Researcher: The target is a zinc/iron-chelating domain-containing protein from Desulfosarcina, possibly just one domain of it: MNPLYQRPYFFDAGIRFQCKRCGACCTGAPGIVRVNEREVAGMAAYLGMSDSGVVDAYLSPRENGYRVREAPDGRCLFFESGCRIYPVRPLQCRTFPFWFANLRSEARWEAVRRECPGIGAGRRYTRTDILDILQQGMRLFTKASSVG

The starting design is a 74-residue minibinder: QEPIDLESDLNPEDFGFSPKEEEVYYEIAEIKDMARLAGLKVTKEEFKKLVELLKSGDMDGLFSYFEKLYKRQQ

Computed backbone of the complex, before any changes:
Amino acid sequence: MNPLYQRPYFFDAGIRFQCKRCGACCTGAPGIVRVNEREVAGMAAYLGMSDSGVVDAYLSPRENGYRVREAPDGRCLFFESGCRIYPVRPLQCRTFPFWFANLRSEARWEAVRRECPGIGAGRRYTRTDILDILQQGMRLFTKASSVG
Amino acid sequence: QEPIDLESDLNPEDFGFSPKEEEVYYEIAEIKDMARLAGLKVTKEEFKKLVELLKSGDMDGLFSYFEKLYKRQQ
């Protein structure tokens, strides 16, 4: 059995969350937003652009896939008054705030909660929901080359 | 062998990874934070193997090895 499911956590009673689309996590934050080839295709279809057009306008290549480019002020290029690609946003953005980096301690979680108005609102994510999302997020590290 | 300090910065070179490989920093961070969440103590060699399994995309192997280490600790 996956050991993550075998111990107690501060989130055992669940966490309420609803993205308020405020852009707090989309502006000025350190780190990168990863995008794989399948996600490029989804963005391209949604935006009515070619795959290469999306890459040229919004992304920078990496060894494995792409990263989203930022405006000079650190803002995600897809974010203006809201995320222009919200329905097709990358897995990394879809799983926020339920990342190992955010849940590794209650103190770290409290820091995230202070910056994200969506935490405490909306539906309750159960303990199992949260652990499942954590496992899903590990697929960010699946090699793009293994899919061809 | 002594557990590594999961609260410290972990350098790729210490585990035999190239510091020029950008992705390895994120892979190390992910394994570090997963081990911290699970309360798992790992040696340097065990941590290296977890990172290698993540790098290869072997999720079944990763969680199988993770479970093995966790059970030993119980």

Where do they meet?

Modeller: The structures and outcomes here all come from computation, and none reflects a measured affinity. The binder's first helix lies across a nonpolar target surface that includes L4, Y9, F100, M138 and F141. Binder E23 forms salt bridges with target R34 and R62, and binder D33 with target R104. The second helix touches target F141, while the third meets the target's N-terminal residues, Q135 and M138.

Researcher: Good or bad for binding: E27S?

Modeller: Good, in the prediction. The glutamate in the binder's first helix rests against target F141, whereas serine hydrogen-bonds to that residue's backbone. A short hydroxyl side chain may suit this spot better than a charge beside an aromatic ring. Elsewhere, binder E23 reaches target E63, binder L54 meets target M138, and binder K55 forms a backbone-to-backbone hydrogen bond with target K143. This mutant becomes the incumbent, the design on which further changes are made.

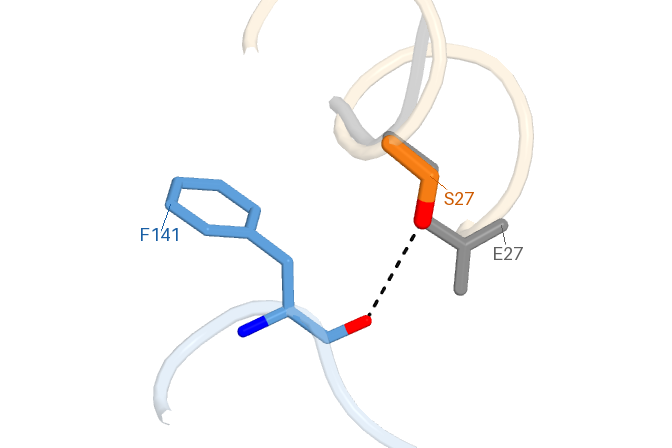
E27S beside target F141, with the old side chain in gray, the new one in orange and the target in blue. The close-ups each come from a single predicted structure, whose polar contacts are dashed; the text follows the consensus of the predictions, so the two can differ.

Researcher: Any binding penalty from Y70M?

Modeller: Yes, a large predicted penalty. Binder Y70, in the third helix, lies against target P3, and with methionine the binder cannot be placed reliably. Aromatic rings stack well on proline, and a flexible chain probably cannot replace that flat face. The incumbent stays.

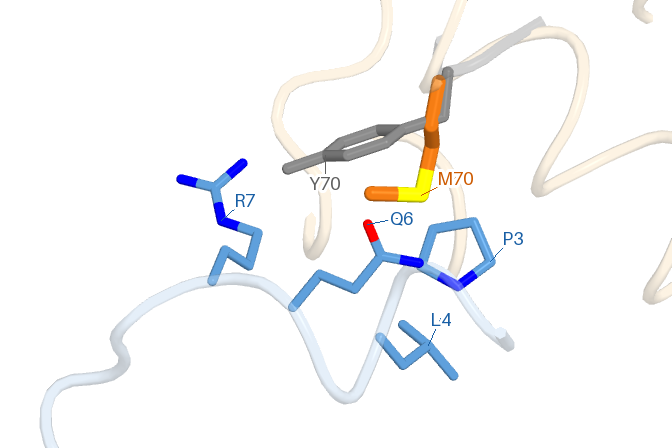
Y70M overlaid on the incumbent's pose, with target P3, L4, Q6 and R7.

Researcher: Is binding to the target enhanced by Y26E?

Modeller: No, predicted binding is greatly diminished. From the first helix, binder Y26 covers target I32, R34 and F141. Glutamate could in principle pair with that arginine, but it gives up the broad ring that seems to suit the nonpolar neighbours. The mutant has no dependable bound structure to confirm this, and tyrosine is kept.

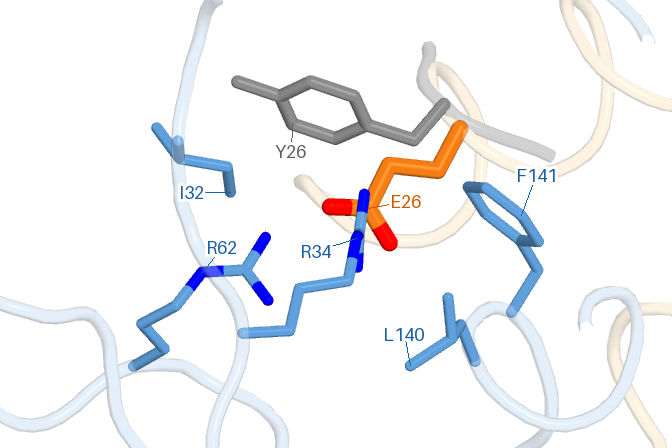
Y26E overlaid on the incumbent's pose, with target I32, R34, R62, L140 and F141.

Researcher: Does E30A give the target a stronger partner than the incumbent?

Modeller: No, a much weaker one, as modelled. Binder E30, midway along the first helix, touches target F100 and F141, while alanine reaches only F141. Packing also disappears between binder E23 and target E63, binder D33 and target R104, and binder F63 and target M138, although binder L37 gains target L4. Glutamate's length may help seat the helix, and it stays.

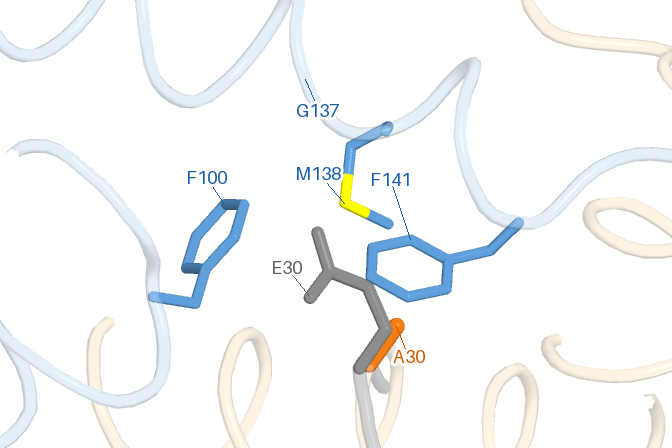
E30A with target F100, G137, M138 and F141.

Researcher: Verdict on L54M?

Modeller: Strongly detrimental to predicted binding. Binder L54, in the second helix, sits against target M138 and F141, and the mutant's placement is uncertain. Both side chains are hydrophobic, so the contacts do not readily explain so large a drop. Leucine's branched shape may matter, and the incumbent retains it.

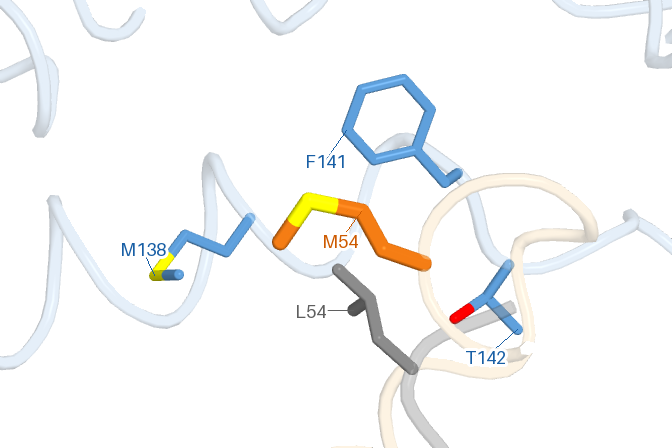
L54M with target M138, F141 and T142.

Researcher: Does L37K disrupt the binder's association with the target?

Modeller: Yes, association is predicted to be severely disrupted. In the incumbent, L37 of the first helix nestles against target Y9 and F100. Lysine would bring a positive charge onto this aromatic patch, close to target R104, which may be why no convincing complex emerges. The change is dropped.

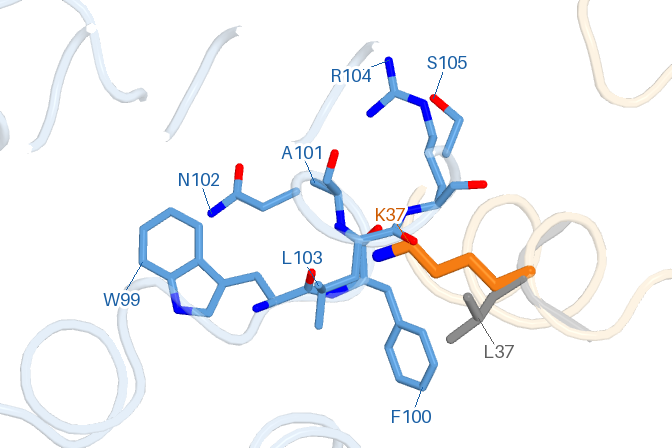
L37K overlaid on the incumbent's pose, with target residues W99 through S105.

Researcher: Is F66Y good or bad for binding?

Modeller: Very bad, by the prediction. Binder F66, in the third helix, contacts target P3 and L4. Tyrosine adds only a hydroxyl, yet the binding arrangement becomes unreliable. That group may be crowded, or buried without a hydrogen-bond partner. Phenylalanine remains.

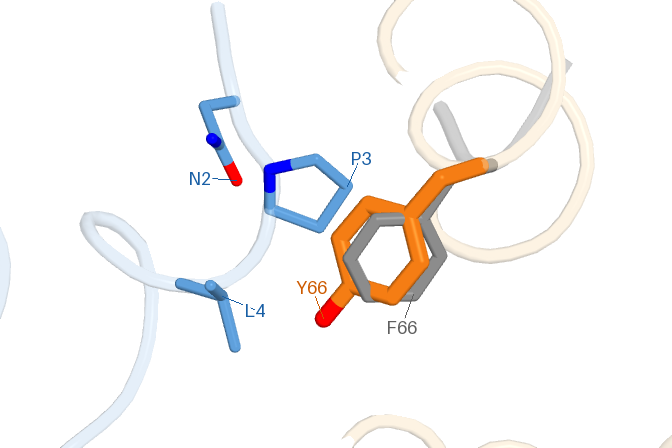
F66Y overlaid on the incumbent's pose, with target N2, P3 and L4.

Researcher: Does M59W carry a binding penalty?

Modeller: Yes, a heavy one is expected. Binder M59, in the third helix, leans on target M138. The rigid bulk of tryptophan may not fit where methionine can bend, though the mutant's structure is too uncertain to establish a clash. The incumbent is unchanged.

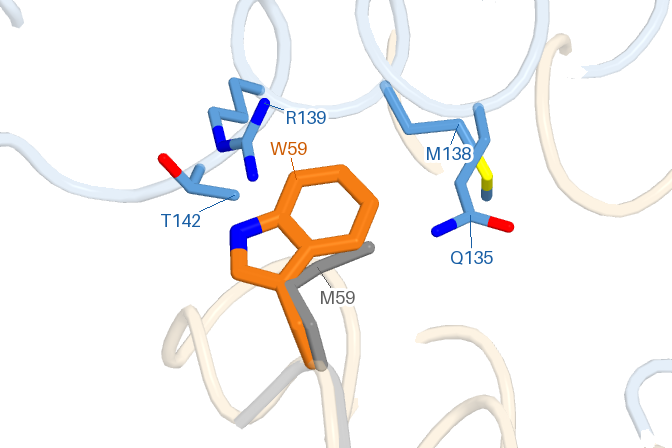
M59W overlaid on the incumbent's pose, with target Q135, M138, R139 and T142.

Researcher: Is binding enhanced by K55G and L62G together?

Modeller: No, it is sharply diminished in the model. Binder K55, in the second helix, bonds through its backbone to target K143, and binder L62, in the third, only grazes target M138. Glycine could still make that bond, so the failure to find a credible complex may reflect looser helices and poorer packing inside the binder. Neither change can be blamed alone, and neither is kept.

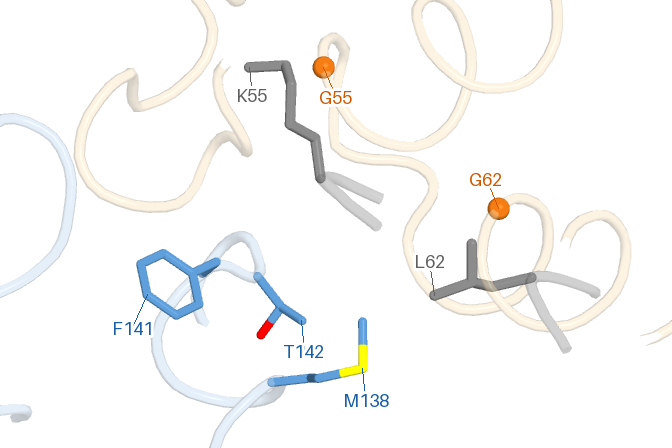
K55G and L62G overlaid on the incumbent's pose, with target M138, F141 and T142.

Researcher: Do R36T and F63W together give the target a stronger partner?

Modeller: Yes, a stronger one is predicted. Binder R36, in the first helix, puts a positive charge beside target R104, and threonine keeps the contact without that repulsion. In the third helix, tryptophan retains phenylalanine's contacts with target N2, Q135 and M138 and extends to L4. Binder L62 also settles against target M138, although binder K32 now lies near the like-charged target R104. Charge relief, broader packing or both could be responsible, and both changes join E27S in the incumbent.

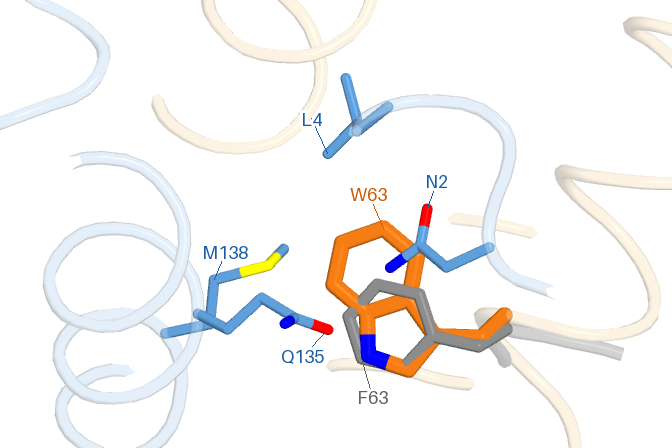
F63W with target N2, L4, Q135 and M138.

Researcher: What is the verdict on E67R?

Modeller: Neutral for computed binding. Binder E67, in the third helix, touches target M1 and P3 and hydrogen-bonds to the M1 backbone. Arginine keeps only the P3 contact, which suggests that neither the bond nor the negative charge is essential. The incumbent keeps glutamate.

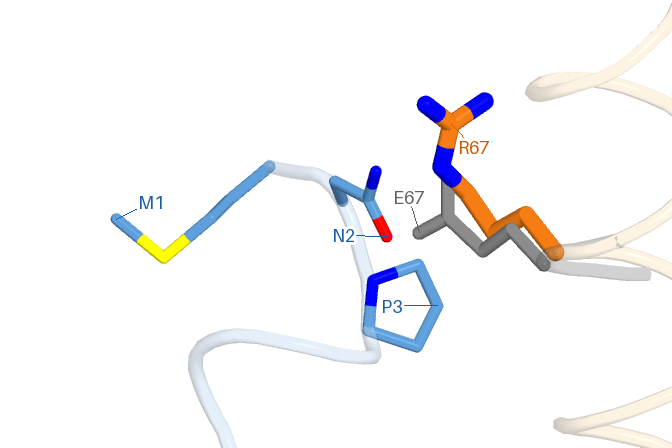
E67R with target M1, N2 and P3.

Researcher: Does combining L37Q with A38M disrupt association?

Modeller: Yes, the predicted disruption is severe. Both first-helix positions make backbone hydrogen bonds to target R7, and binder L37 also presses against target Y9, F100 and R104. The mutant has no trustworthy placement. A polar residue at 37 may be costly, as lysine appears to be, but the effect of methionine at 38 cannot be separated out. Both are discarded.

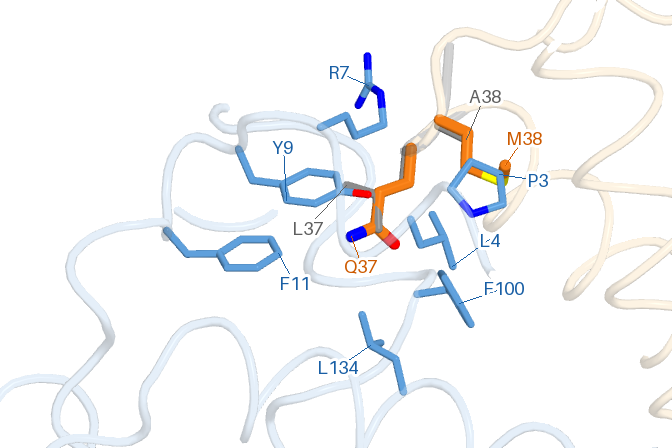
L37Q and A38M overlaid on the incumbent's pose, with target P3, L4, R7, Y9, F11, F100 and L134.

Researcher: Good or bad for binding: A38L?

Modeller: Good, according to the model. Alanine offers just its backbone hydrogen bond to target R7. Leucine preserves that and adds packing against target P3 and L4, apparently filling unused nonpolar space. Binder L37 gains target L103, binder M59 gains target F141, and binder W63 gains target P3. Meanwhile, binder Y26 and S27 lose their contacts with target F141, and binder K32 is no longer close to target R104. A38L is carried into the incumbent.

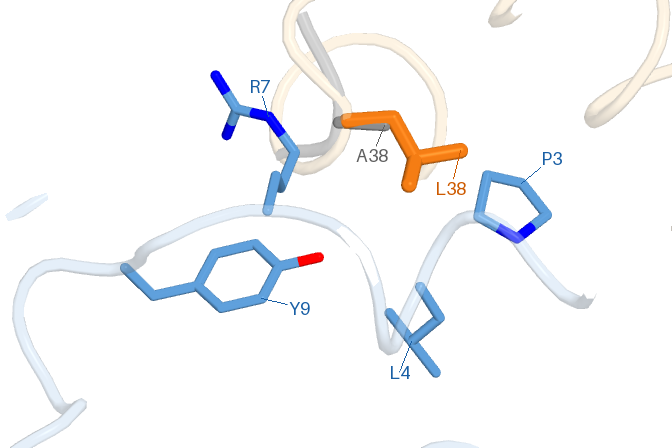
A38L with target P3, L4, R7 and Y9.

Researcher: Any penalty from L38E?

Modeller: Yes, a steep one in predicted binding. The leucine lying on target P3 and L4 gives way to a carboxylate, and the complex is no longer well defined. Target R7 is nearby, but any attraction probably fails to repay the cost of putting charge on a nonpolar patch. Leucine stays.

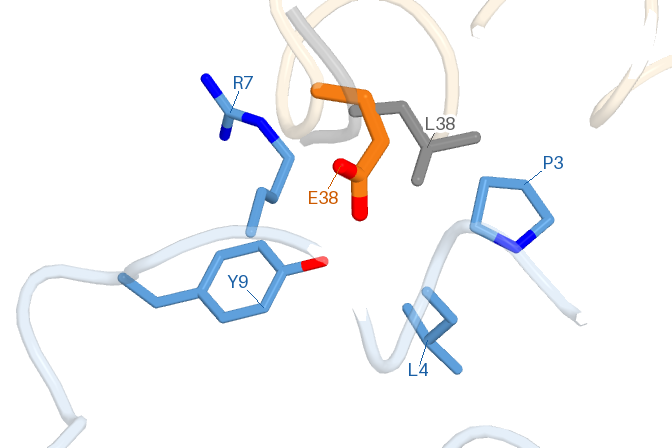
L38E overlaid on the incumbent's pose, with target P3, L4, R7 and Y9.

Researcher: Does S56Q enhance binding?

Modeller: No, modelled binding is essentially unaltered. At this position in the binder's second helix, serine and glutamine both merely brush target K143, so there seems little to gain or lose. Serine is retained.

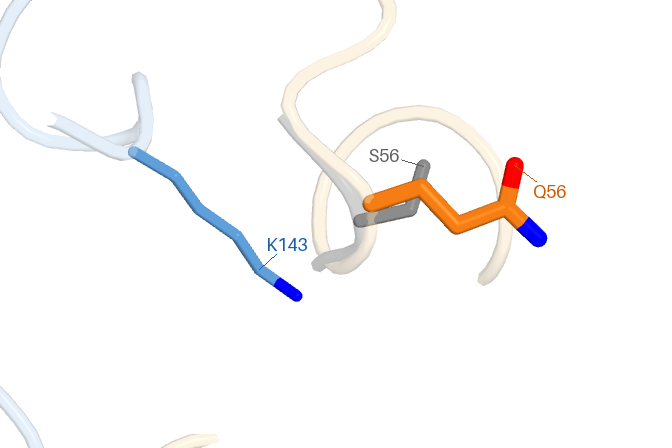
S56Q with target K143.

Researcher: Is the mutant with E22W and D33E a stronger partner than the incumbent?

Modeller: No, it is predicted to be far weaker. In the first helix, binder E22 trades its salt bridge with target R62 for tryptophan packing. Glutamate at 33 preserves aspartate's contacts with target F100, A101 and R104, including the salt bridge. Farther away, binder M59 loses target F141, and binder W63 gains target M138 but loses its packing and hydrogen bond with target Q135. The missing charge pair could be the cause, or the longer acid could shift the binder. Neither change is adopted.

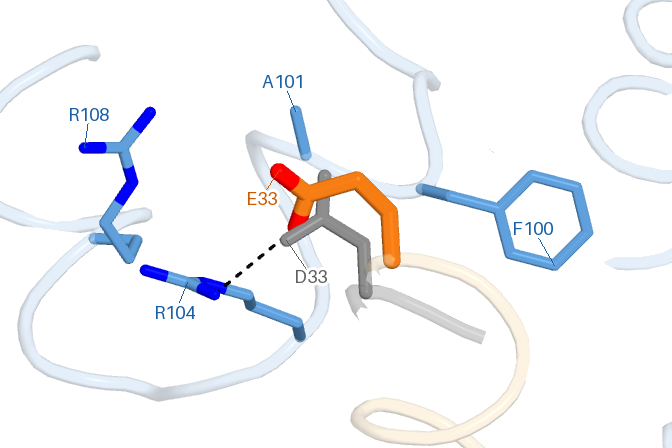
D33E with target F100, A101, R104 and R108.

Researcher: Verdict on M34A with W63Y?

Modeller: Highly detrimental, as computed. Binder M34, in the first helix, spans target F100 and M138, while alanine reaches only F100. Tyrosine at 63 touches target M138 in place of tryptophan's N2, P3, L4 and Q135. Binder M59 also loses target F141, and binder K32 approaches the positive target R104. Both smaller side chains plausibly thin the interface, in unknown shares, and the incumbent stands.

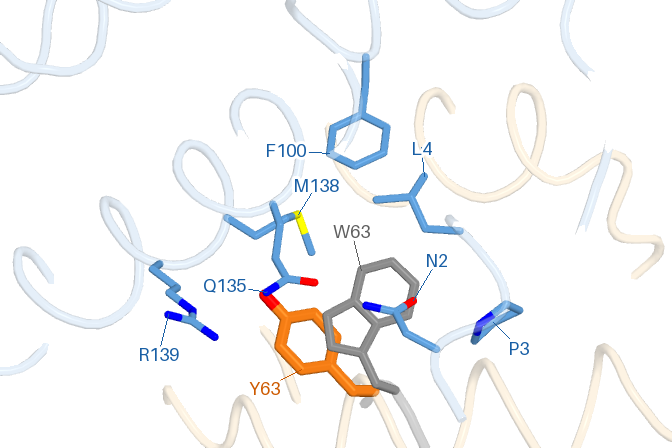
W63Y with target N2, P3, L4, F100, Q135, M138 and R139.

Researcher: Does M59L disrupt association?

Modeller: No, predicted association is about the same. Methionine contacts target M138 and F141, whereas leucine contacts target M138 and T142. Together with M59W, this suggests room for a medium-sized hydrophobic side chain but not a much larger one. Methionine stays.

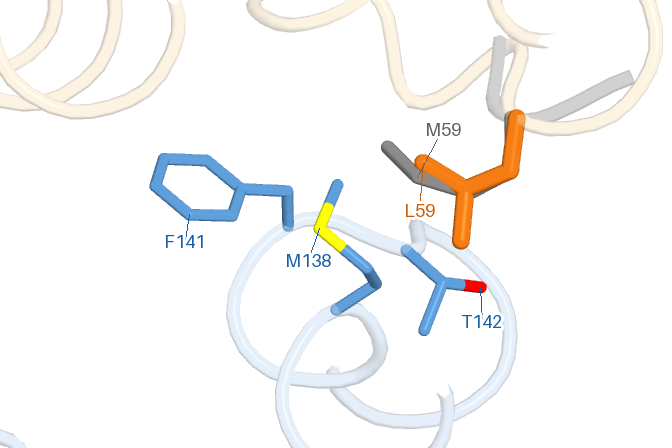
M59L with target M138, F141 and T142.

Researcher: Which design is best overall?

Modeller: The one carrying E27S, R36T, A38L and F63W, which has a confidently modelled interface and is predicted to bind far better than the start: QEPIDLESDLNPEDFGFSPKEEEVYYSIAEIKDMATLLGLKVTKEEFKKLVELLKSGDMDGLWSYFEKLYKRQQ

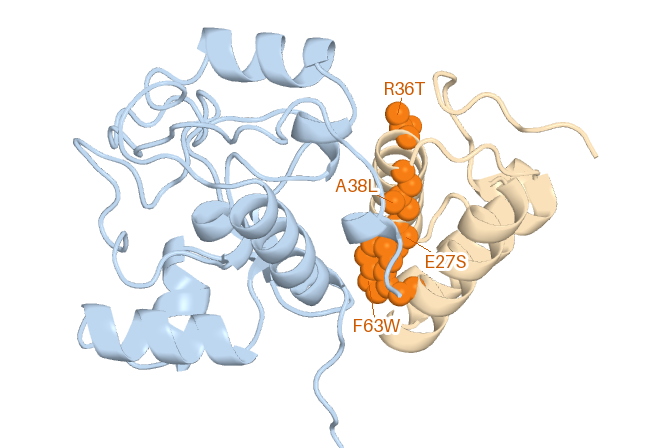
The final complex, with the target in pale blue, the binder in pale orange and the side chains that differ from the start as orange spheres.

Researcher: What does this target want from a binder?

Modeller: The predictions favor closely fitted nonpolar packing. Binder leucines at 37 and 38 cover target Y9 and F100, and target P3 and L4, respectively. Aromatic rings are favored at binder Y26, against target I32, and at binder F66 and Y70, near the target's N-terminus. Binder W63 and M34 also appear useful, though neither is changed alone. Around target M138 and F141, the binder does best with glutamate's reach at 30, leucine at 54, and methionine or leucine at 59, along with serine rather than glutamate at 27.

At the edges, the favored design complements the target's arginines, with binder E22 and E23 facing target R62, binder E23 also facing target R34, and binder E7, D33 and an uncharged T36 beside target R104, although their separate contributions are unresolved. Binder positions 56 and 67 look more forgiving. The predictions argue against lysine at 37, glutamate at 26 or 38, tryptophan at 59 and paired glycines at 55 and 62, and against assuming that mild-looking changes such as L54M or F66Y are safe.